Interviewer: What surface does this minibinder cover on archaeal translation initiation factor 1A? The target sequence is MFKKKVRAKDKSKRNSPRPGNSNEVVRVRVPREGEVIGIVEQRVGANRMIVKCLDENERNCRIPGSMRRRLWIRPGDTVIVKPWEFDGDRRGDLIFKYTPAAIDWLKRKGYIKEIVSEF

The 89-residue starting binder is SSLAAREMLRKMRKFLALVKRFGTKNQFNEFRSFLNEFKRYAAKEKDEKLIRRQVKHVEGYMEYYSKEILAQISPKDRKEFNRLLKKIQ

A model of the two together, with the target as the first chain:
Amino acid sequence: MFKKKVRAKDKSKRNSPRPGNSNEVVRVRVPREGEVIGIVEQRVGANRMIVKCLDENERNCRIPGSMRRRLWIRPGDTVIVKPWEFDGDRRGDLIFKYTPAAIDWLKRKGYIKEIVSEF
Amino acid sequence: SSLAAREMLRKMRKFLALVKRFGTKNQFNEFRSFLNEFKRYAAKEKDEKLIRRQVKHVEGYMEYYSKEILAQISPKDRKEFNRLLKKIQ
Repeated sequence: MFKKKVRAKDKSKRNSPRPGNSNEVVRVRVPREGEVIGIVEQRVGANRMIVKCLDENERNCRIPGSMRRRLWIRPGDTVIVKPWEFDGDRRGDLIFKYTPAAIDWLKRKGYIKEIVSEF
Repeated sequence: SSLAAREMLRKMRKFLALVKRFGTKNQFNEFRSFLNEFKRYAAKEKDEKLIRRQVKHVEGYMEYYSKEILAQISPKDRKEFNRLLKKIQ
């Protein structure tokens, strides 16, 4: 895509510093083909989570041992799910967890909106 | 078709019988649907490496499902469930 120009909506007195075409290395992992973003709803086993995904599917997702050892996954976390090759509308692997800063980036770029409304 | 897939389907059918006996009706219906999805996949997939990867997914899911059933049934039923589960292995 073309390098951005100053957006009209950002025309405030406090311009954020903008390297217009700075190679803002996207540290935010975006979903690849076949992957889907979701919000963790609840833990249903030691390595299983129910995830409500942006494609409107609710999936029972496996947490791979390498992730489980590195990260604590909690309800409300935003994650990437890889649906299984079969029964993928109901099953998947939880393969990535986003930080709050990454979630803000995703919202700005239109990858997600308020999917889950907490009470 | 794949020997690994046929063997896993045999195990899944025996496990489904355990789910019918010890689980809820919803658990039975859900596992039966899961079995049918794997059966359809295995009938069309030719790549044995991919099939064996899915067999591992099924193994893990059955382990999860057995723990869910064990948590909801009586201690007497747990002993019988575990005894029968070993025979599937």

Designer: It lays helices 2 and 3 across strands and loops, where the target's aromatic W84 and F86 sit among acidic E85 and D87 and basic R48, R90 and R91. Every structure here, and every verdict on whether binding rises, falls or holds, is computed rather than measured.

Interviewer: The start is our working design. In F34M+Q72E, binder F34 on helix 2 rests against target W84, F86 and R91, while binder Q72 has no lasting contact. Is the mutant a stronger binder?

Designer: No, it's predicted to be much weaker. No reliable bound structure emerges, and neither substitution can be singled out.

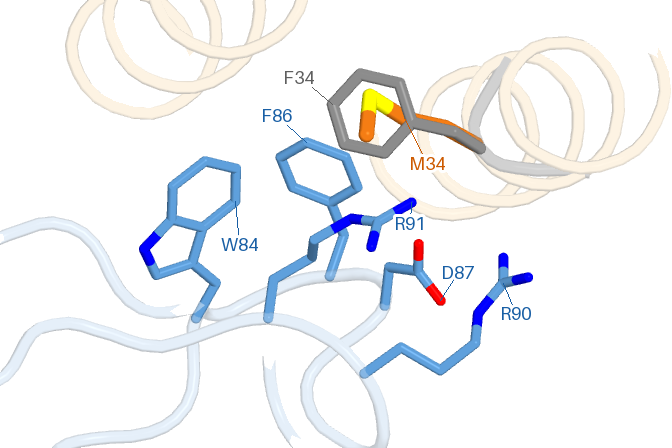
F34M overlaid on the earlier pose near target W84, F86 and R91, with the old side chain gray, the new orange and target residues blue. These views use one predicted model apiece and draw its polar contacts as dashes; some don't hold up in repeat predictions, and the text doesn't count them.

Interviewer: On helix 2, E30 forms a salt bridge with target R91, and E37 touches the target's like-charged D87. What's the predicted effect of E30Q+E37M?

Designer: Strongly negative, with no dependable binding arrangement. Losing the bridge may outweigh any relief from repulsion.

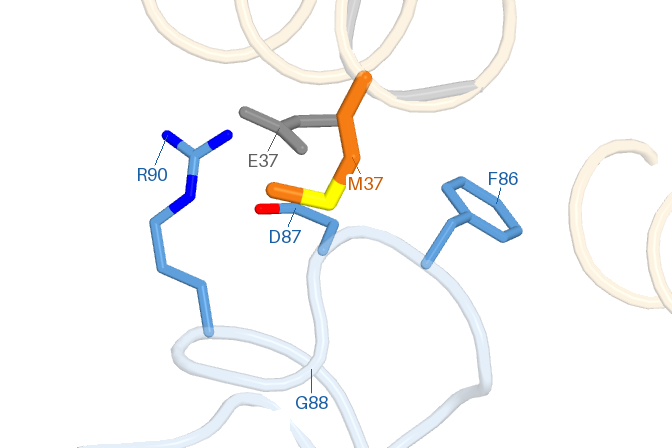
E37M overlaid on the earlier pose near target F86, D87 and R90.

Interviewer: E37Q+V58L changes that neighbor of target D87 and helix 3's V58, which touches target F86. Where does it land?

Designer: Far below the working design in predicted binding. Its placement is uncertain; leucine might crowd target F86, but either substitution could be responsible.

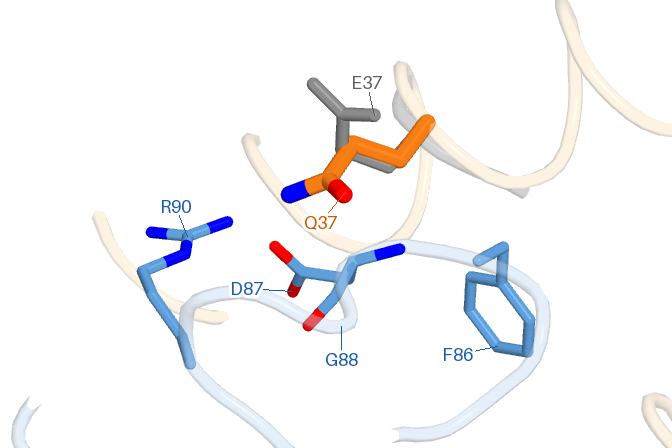
E37Q overlaid on the earlier pose near target F86, D87 and R90.

Interviewer: Does E30N, replacing only that salt-bridge partner of target R91, bind more strongly?

Designer: No, it's expected to bind far more weakly, and no convincing complex forms. Short, neutral asparagine probably lacks the charge and reach needed here.

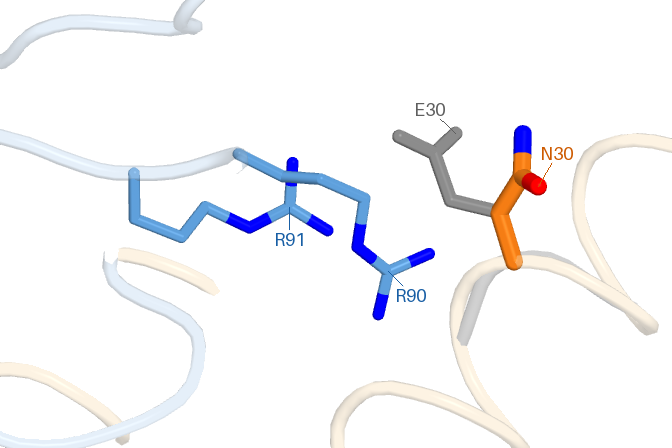
E30N overlaid on the earlier pose near target R90 and R91.

Interviewer: E30L+Y61F replaces that glutamate and helix 3's Y61, which leans on target R91 and hydrogen-bonds to it. The predicted effect?

Designer: Strongly negative, with the binding geometry unresolved. Neither new side chain can make those polar links, a plausible cause.

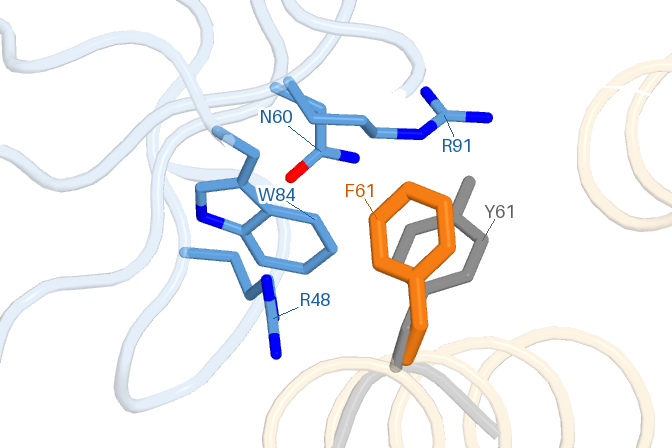
Y61F overlaid on the earlier pose near target R48, W84 and R91.

Interviewer: Helix 2's Y41 touches target E85 and F86. Helix 3's Y64 touches target V44 and R48 and hydrogen-bonds to target N60. Where does Y41W+Y64D land?

Designer: Above the working design in the predictions, so both carry forward. Binder W41 keeps the same partners, while D64 hydrogen-bonds to target N47 and forms a salt bridge with target R62. Binder E30 switches its bridge from target R91 to R48. An acid probably suits this basic patch, though the larger ring may contribute.

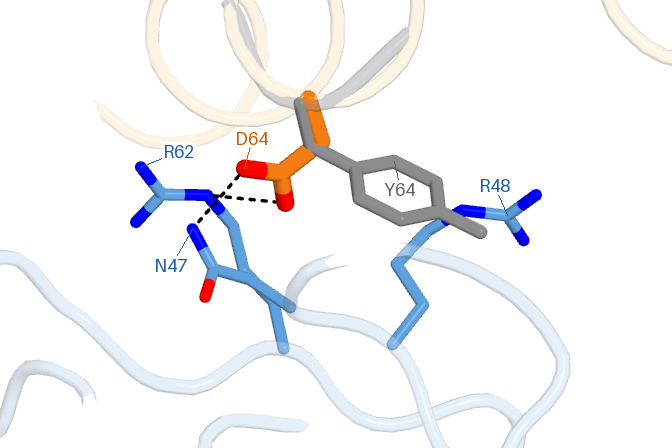
Y64D near target N47, R48 and R62, with the old binder overlaid on the new pose.

Interviewer: Now F34M alone, where the ring meets target W84, F86 and R91. A stronger binder?

Designer: Yes, predicted to be much stronger, and it stays. Methionine keeps those neighbors, binder E30 regains its bridge to target R91, and binder S33 its hydrogen bond to target R90. A flexible chain may let the helix settle better. The earlier loss with F34M could reflect Q72E or the different surroundings.

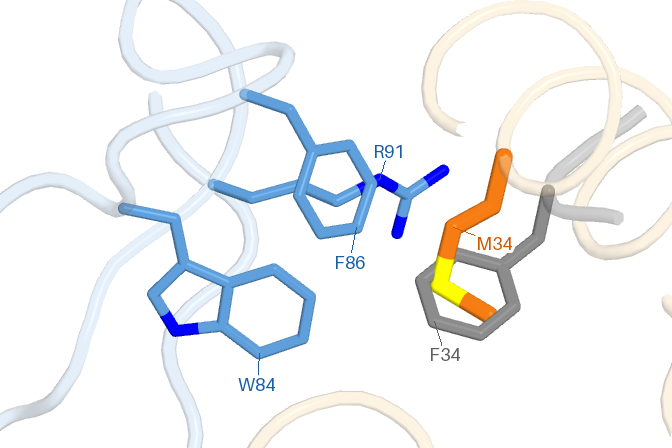
F34M beside target W84, F86 and R91.

Interviewer: Binder Y61 now lies against target R48 and W84 and hydrogen-bonds to target R91. What's the computed effect of Y61S?

Designer: Positive, so it joins the working design. Serine only grazes target R62 and W84, and binder E30 loses its bridge to target R91, but binder D64 picks up a hydrogen bond to target N47. Less bulk may help helix 3 seat itself.

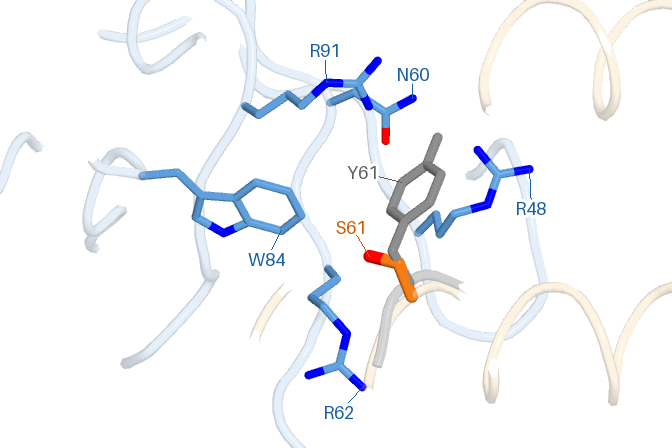
Y61S among target R48, R62, W84 and R91.

Interviewer: Binder E37 bridges to target R90 but lies near target D87, and helix 3's K67 faces the target's R68. Where does E37A+K67E land?

Designer: Above the working design in predicted binding, and both are kept. Alanine nestles against target F86 and D87, and the new glutamate pairs with target R68. Each removes a like-charge encounter, so either or both may help.

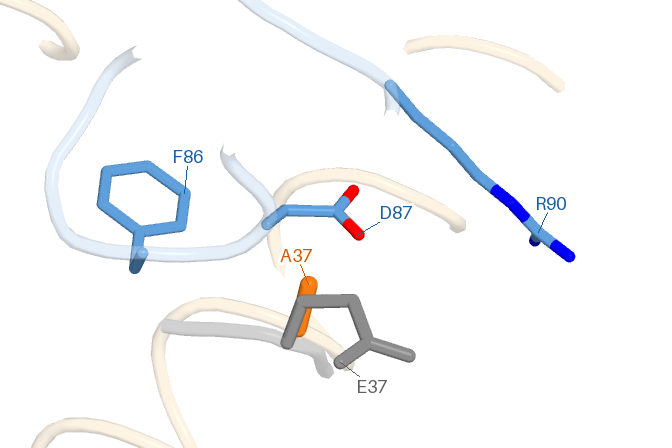
E37A beside target F86, D87 and R90.

Interviewer: Helix 2's F38 presses against target F86. Is F38H stronger?

Designer: No, it's modelled as far weaker. Histidine still meets that ring, but binder W41 and Q54 lose their hold on target E85. This spot seems to need a nonpolar side chain.

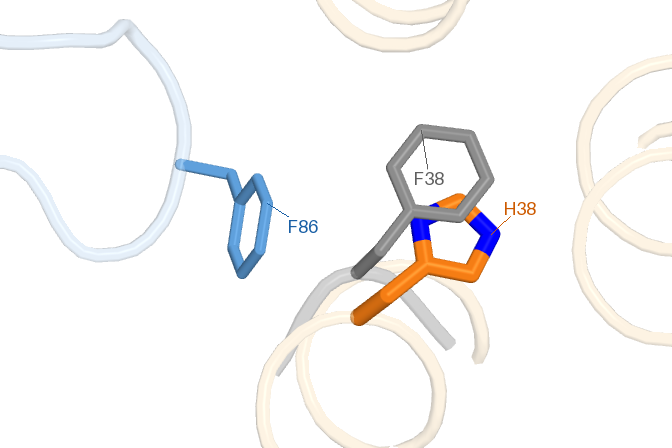
F38H beside target F86.

Interviewer: M34I+F38W changes that same phenylalanine and the methionine touching target W84, F86 and R91. The predicted effect?

Designer: Strongly negative. Both keep their partners, but binder Q54 and D64 lose hydrogen bonds to target E85 and N47, respectively. Branching or extra bulk may shift the helices.

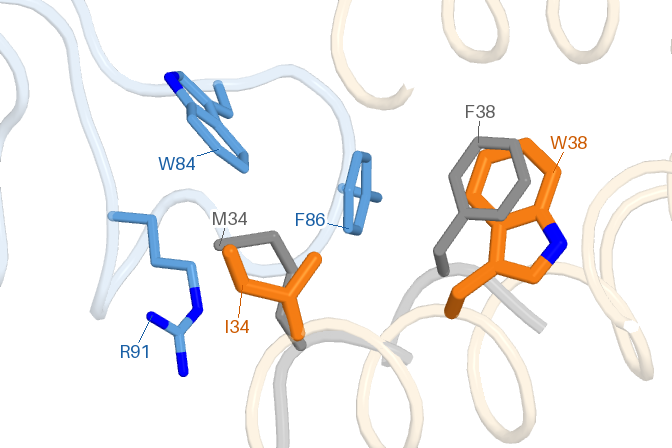
M34I+F38W beside target W84, F86 and R91.

Interviewer: On helix 3, H57 touches target W84, while E68 rests on target G45 and A46, hydrogen-bonds to the latter's backbone and bridges to target R48. Where does H57F+E68R land?

Designer: Far below the working design, by prediction, with no trustworthy bound arrangement. Arginine could repel target R48, though the phenylalanine may also hurt.

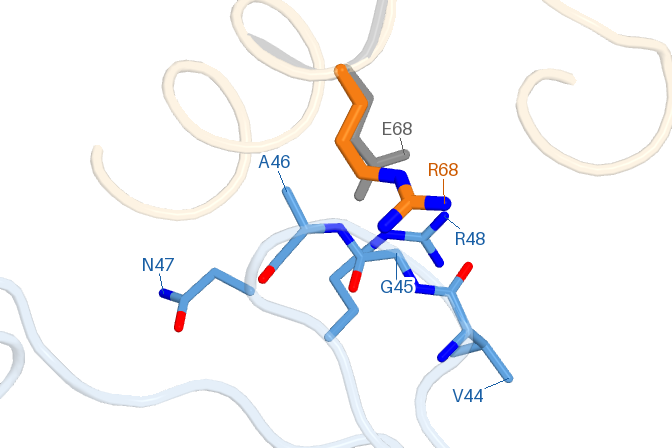
E68R overlaid on the earlier pose near target G45, A46 and R48.

Interviewer: Binder E30 now only brushes target R48, N60 and R91. Is E30K stronger?

Designer: No, it's predicted to be much weaker. Lysine hardly reaches target R91, and binder S33 loses its hydrogen bond to that residue. Positive charge is probably unwelcome among these arginines, even without close contact.

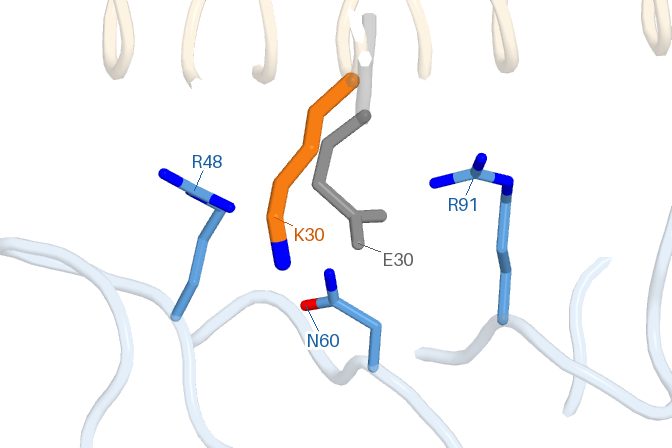
E30K near target R48, N60 and R91.

Interviewer: What's the computed effect of H57M, replacing the ring against target W84?

Designer: Negative. Methionine keeps that contact, but hydrogen bonds to target E85 and N47 disappear elsewhere. Histidine's flat shape may position helix 3 better.

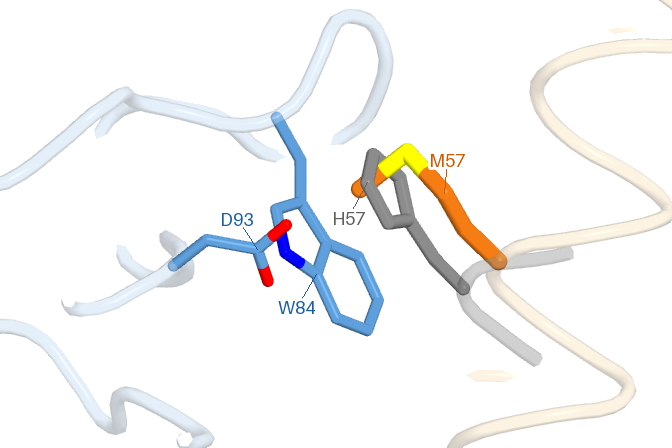
H57M near target W84 and D93.

Interviewer: Helix 3's K56 has no persistent target contact. Where does K56R land?

Designer: On par in predicted binding, so lysine stays. Arginine finds no steady partner either and preserves the charge, which probably explains it.

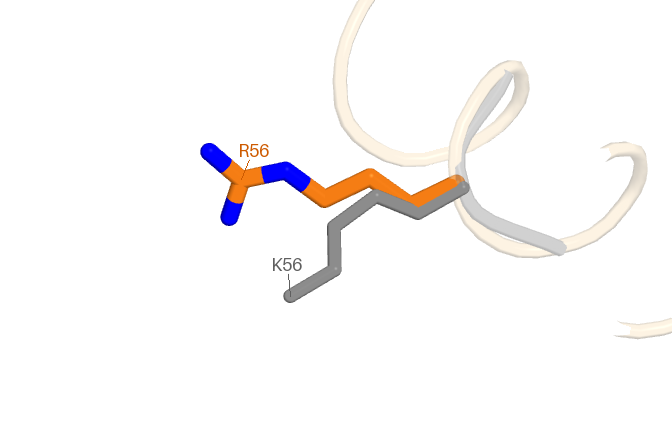
K56R, with no target residue close enough to draw.

Interviewer: H57Y+S61T changes the histidine on target W84 and the serine skimming target R62 and W84. A stronger binder?

Designer: No, it's expected to be far weaker. Those contacts persist, but binder S33 and D64 lose hydrogen bonds to target R91 and N47, respectively. Added bulk at either position may disturb the fit.

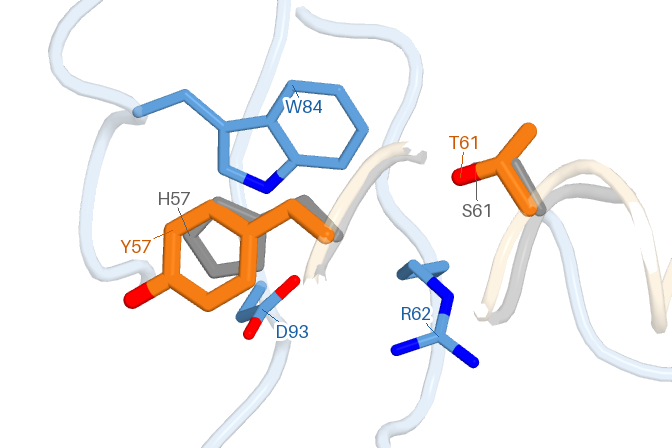
H57Y+S61T near target R62, W84 and D93.

Interviewer: Binder V58 touches target F86, and binder E68 holds target G45, A46 and R48. The predicted effect of V58R+E68D?

Designer: Negative. Aspartate keeps the polar links but no longer packs against target A46. Arginine reaches target W84 and F86, while binder M34 loses contact with the latter. Crowding around those rings or the acid's shorter reach could be responsible.

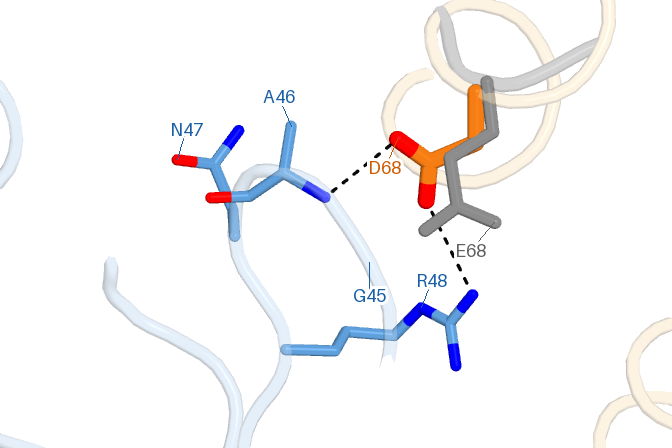
E68D near target G45, A46, N47 and R48.

Interviewer: Helix 3's Q54 touches target E85 and F86 and hydrogen-bonds to the former's backbone. Binder E67 pairs with target R68. Where does Q54V+E67Y land?

Designer: Far below the working design in the predictions. Valine keeps the packing without the hydrogen bond, and tyrosine finds no stable partner. Either lost polar link could matter.

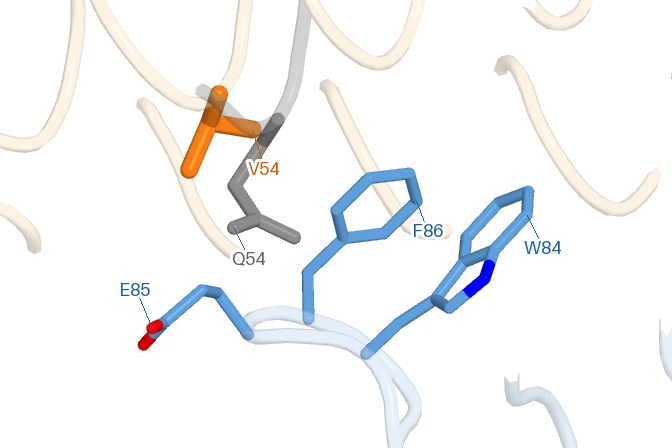
Q54V near target W84, E85 and F86.

Interviewer: Helix 3's L50 leans on target E85. Is L50H stronger?

Designer: No, it's predicted to bind about as well, so leucine stays. Histidine adds a hydrogen bond to target E85, and binder R53 adds a salt bridge there. The contacts don't explain why this brings no gain.

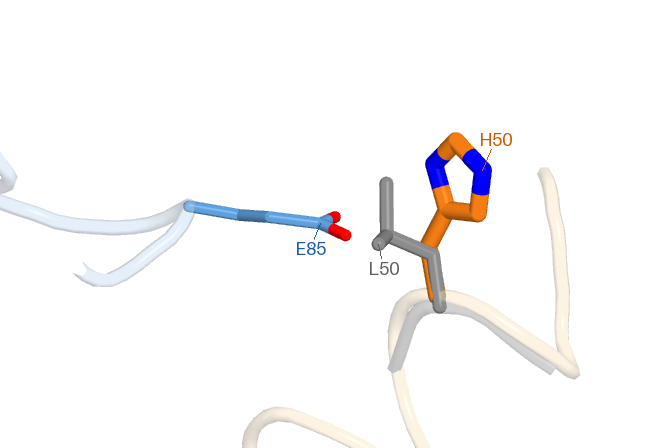
L50H beside target E85.

Interviewer: Which design is best overall?

Designer: The one carrying F34M+E37A+Y41W+Y61S+Y64D+K67E. It has a confidently modelled interface and is predicted to bind far better than the start. Its sequence is SSLAAREMLRKMRKFLALVKRFGTKNQFNEFRSMLNAFKRWAAKEKDEKLIRRQVKHVEGSMEDYSEEILAQISPKDRKEFNRLLKKIQ

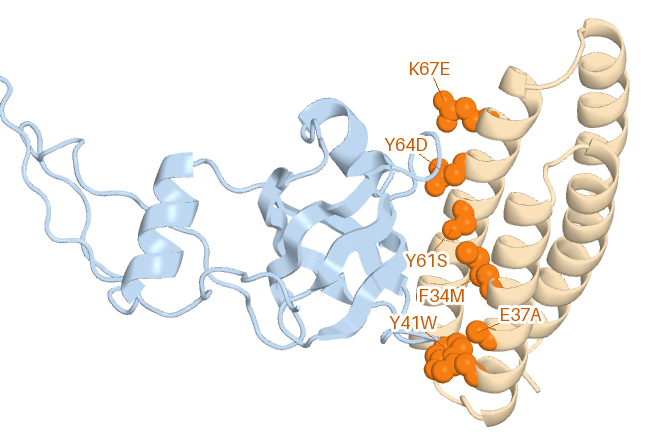
The final complex, with the target pale blue, the binder pale orange and side chains that differ from the start as orange spheres.

Interviewer: What does this target want from a binder?

Designer: The predictions favor closely fitted, mostly nonpolar packing around target W84 and F86, supplied by binder M34, A37, F38, W41, H57 and V58. Hydrogen bonds flank that patch, from binder Q54 to the backbone of target E85 and from binder S33 to target R91. Along helix 3, they favor a small residue at 61 and acids at 64, 67 and 68, facing target R62, R68 and R48, respectively.

They also favor keeping glutamate at binder position 30 and avoiding histidine at 38 or methionine at 57. Extra bulk around the aromatic patch and positive charge facing the target's arginines look risky too, although much of that evidence comes from paired substitutions.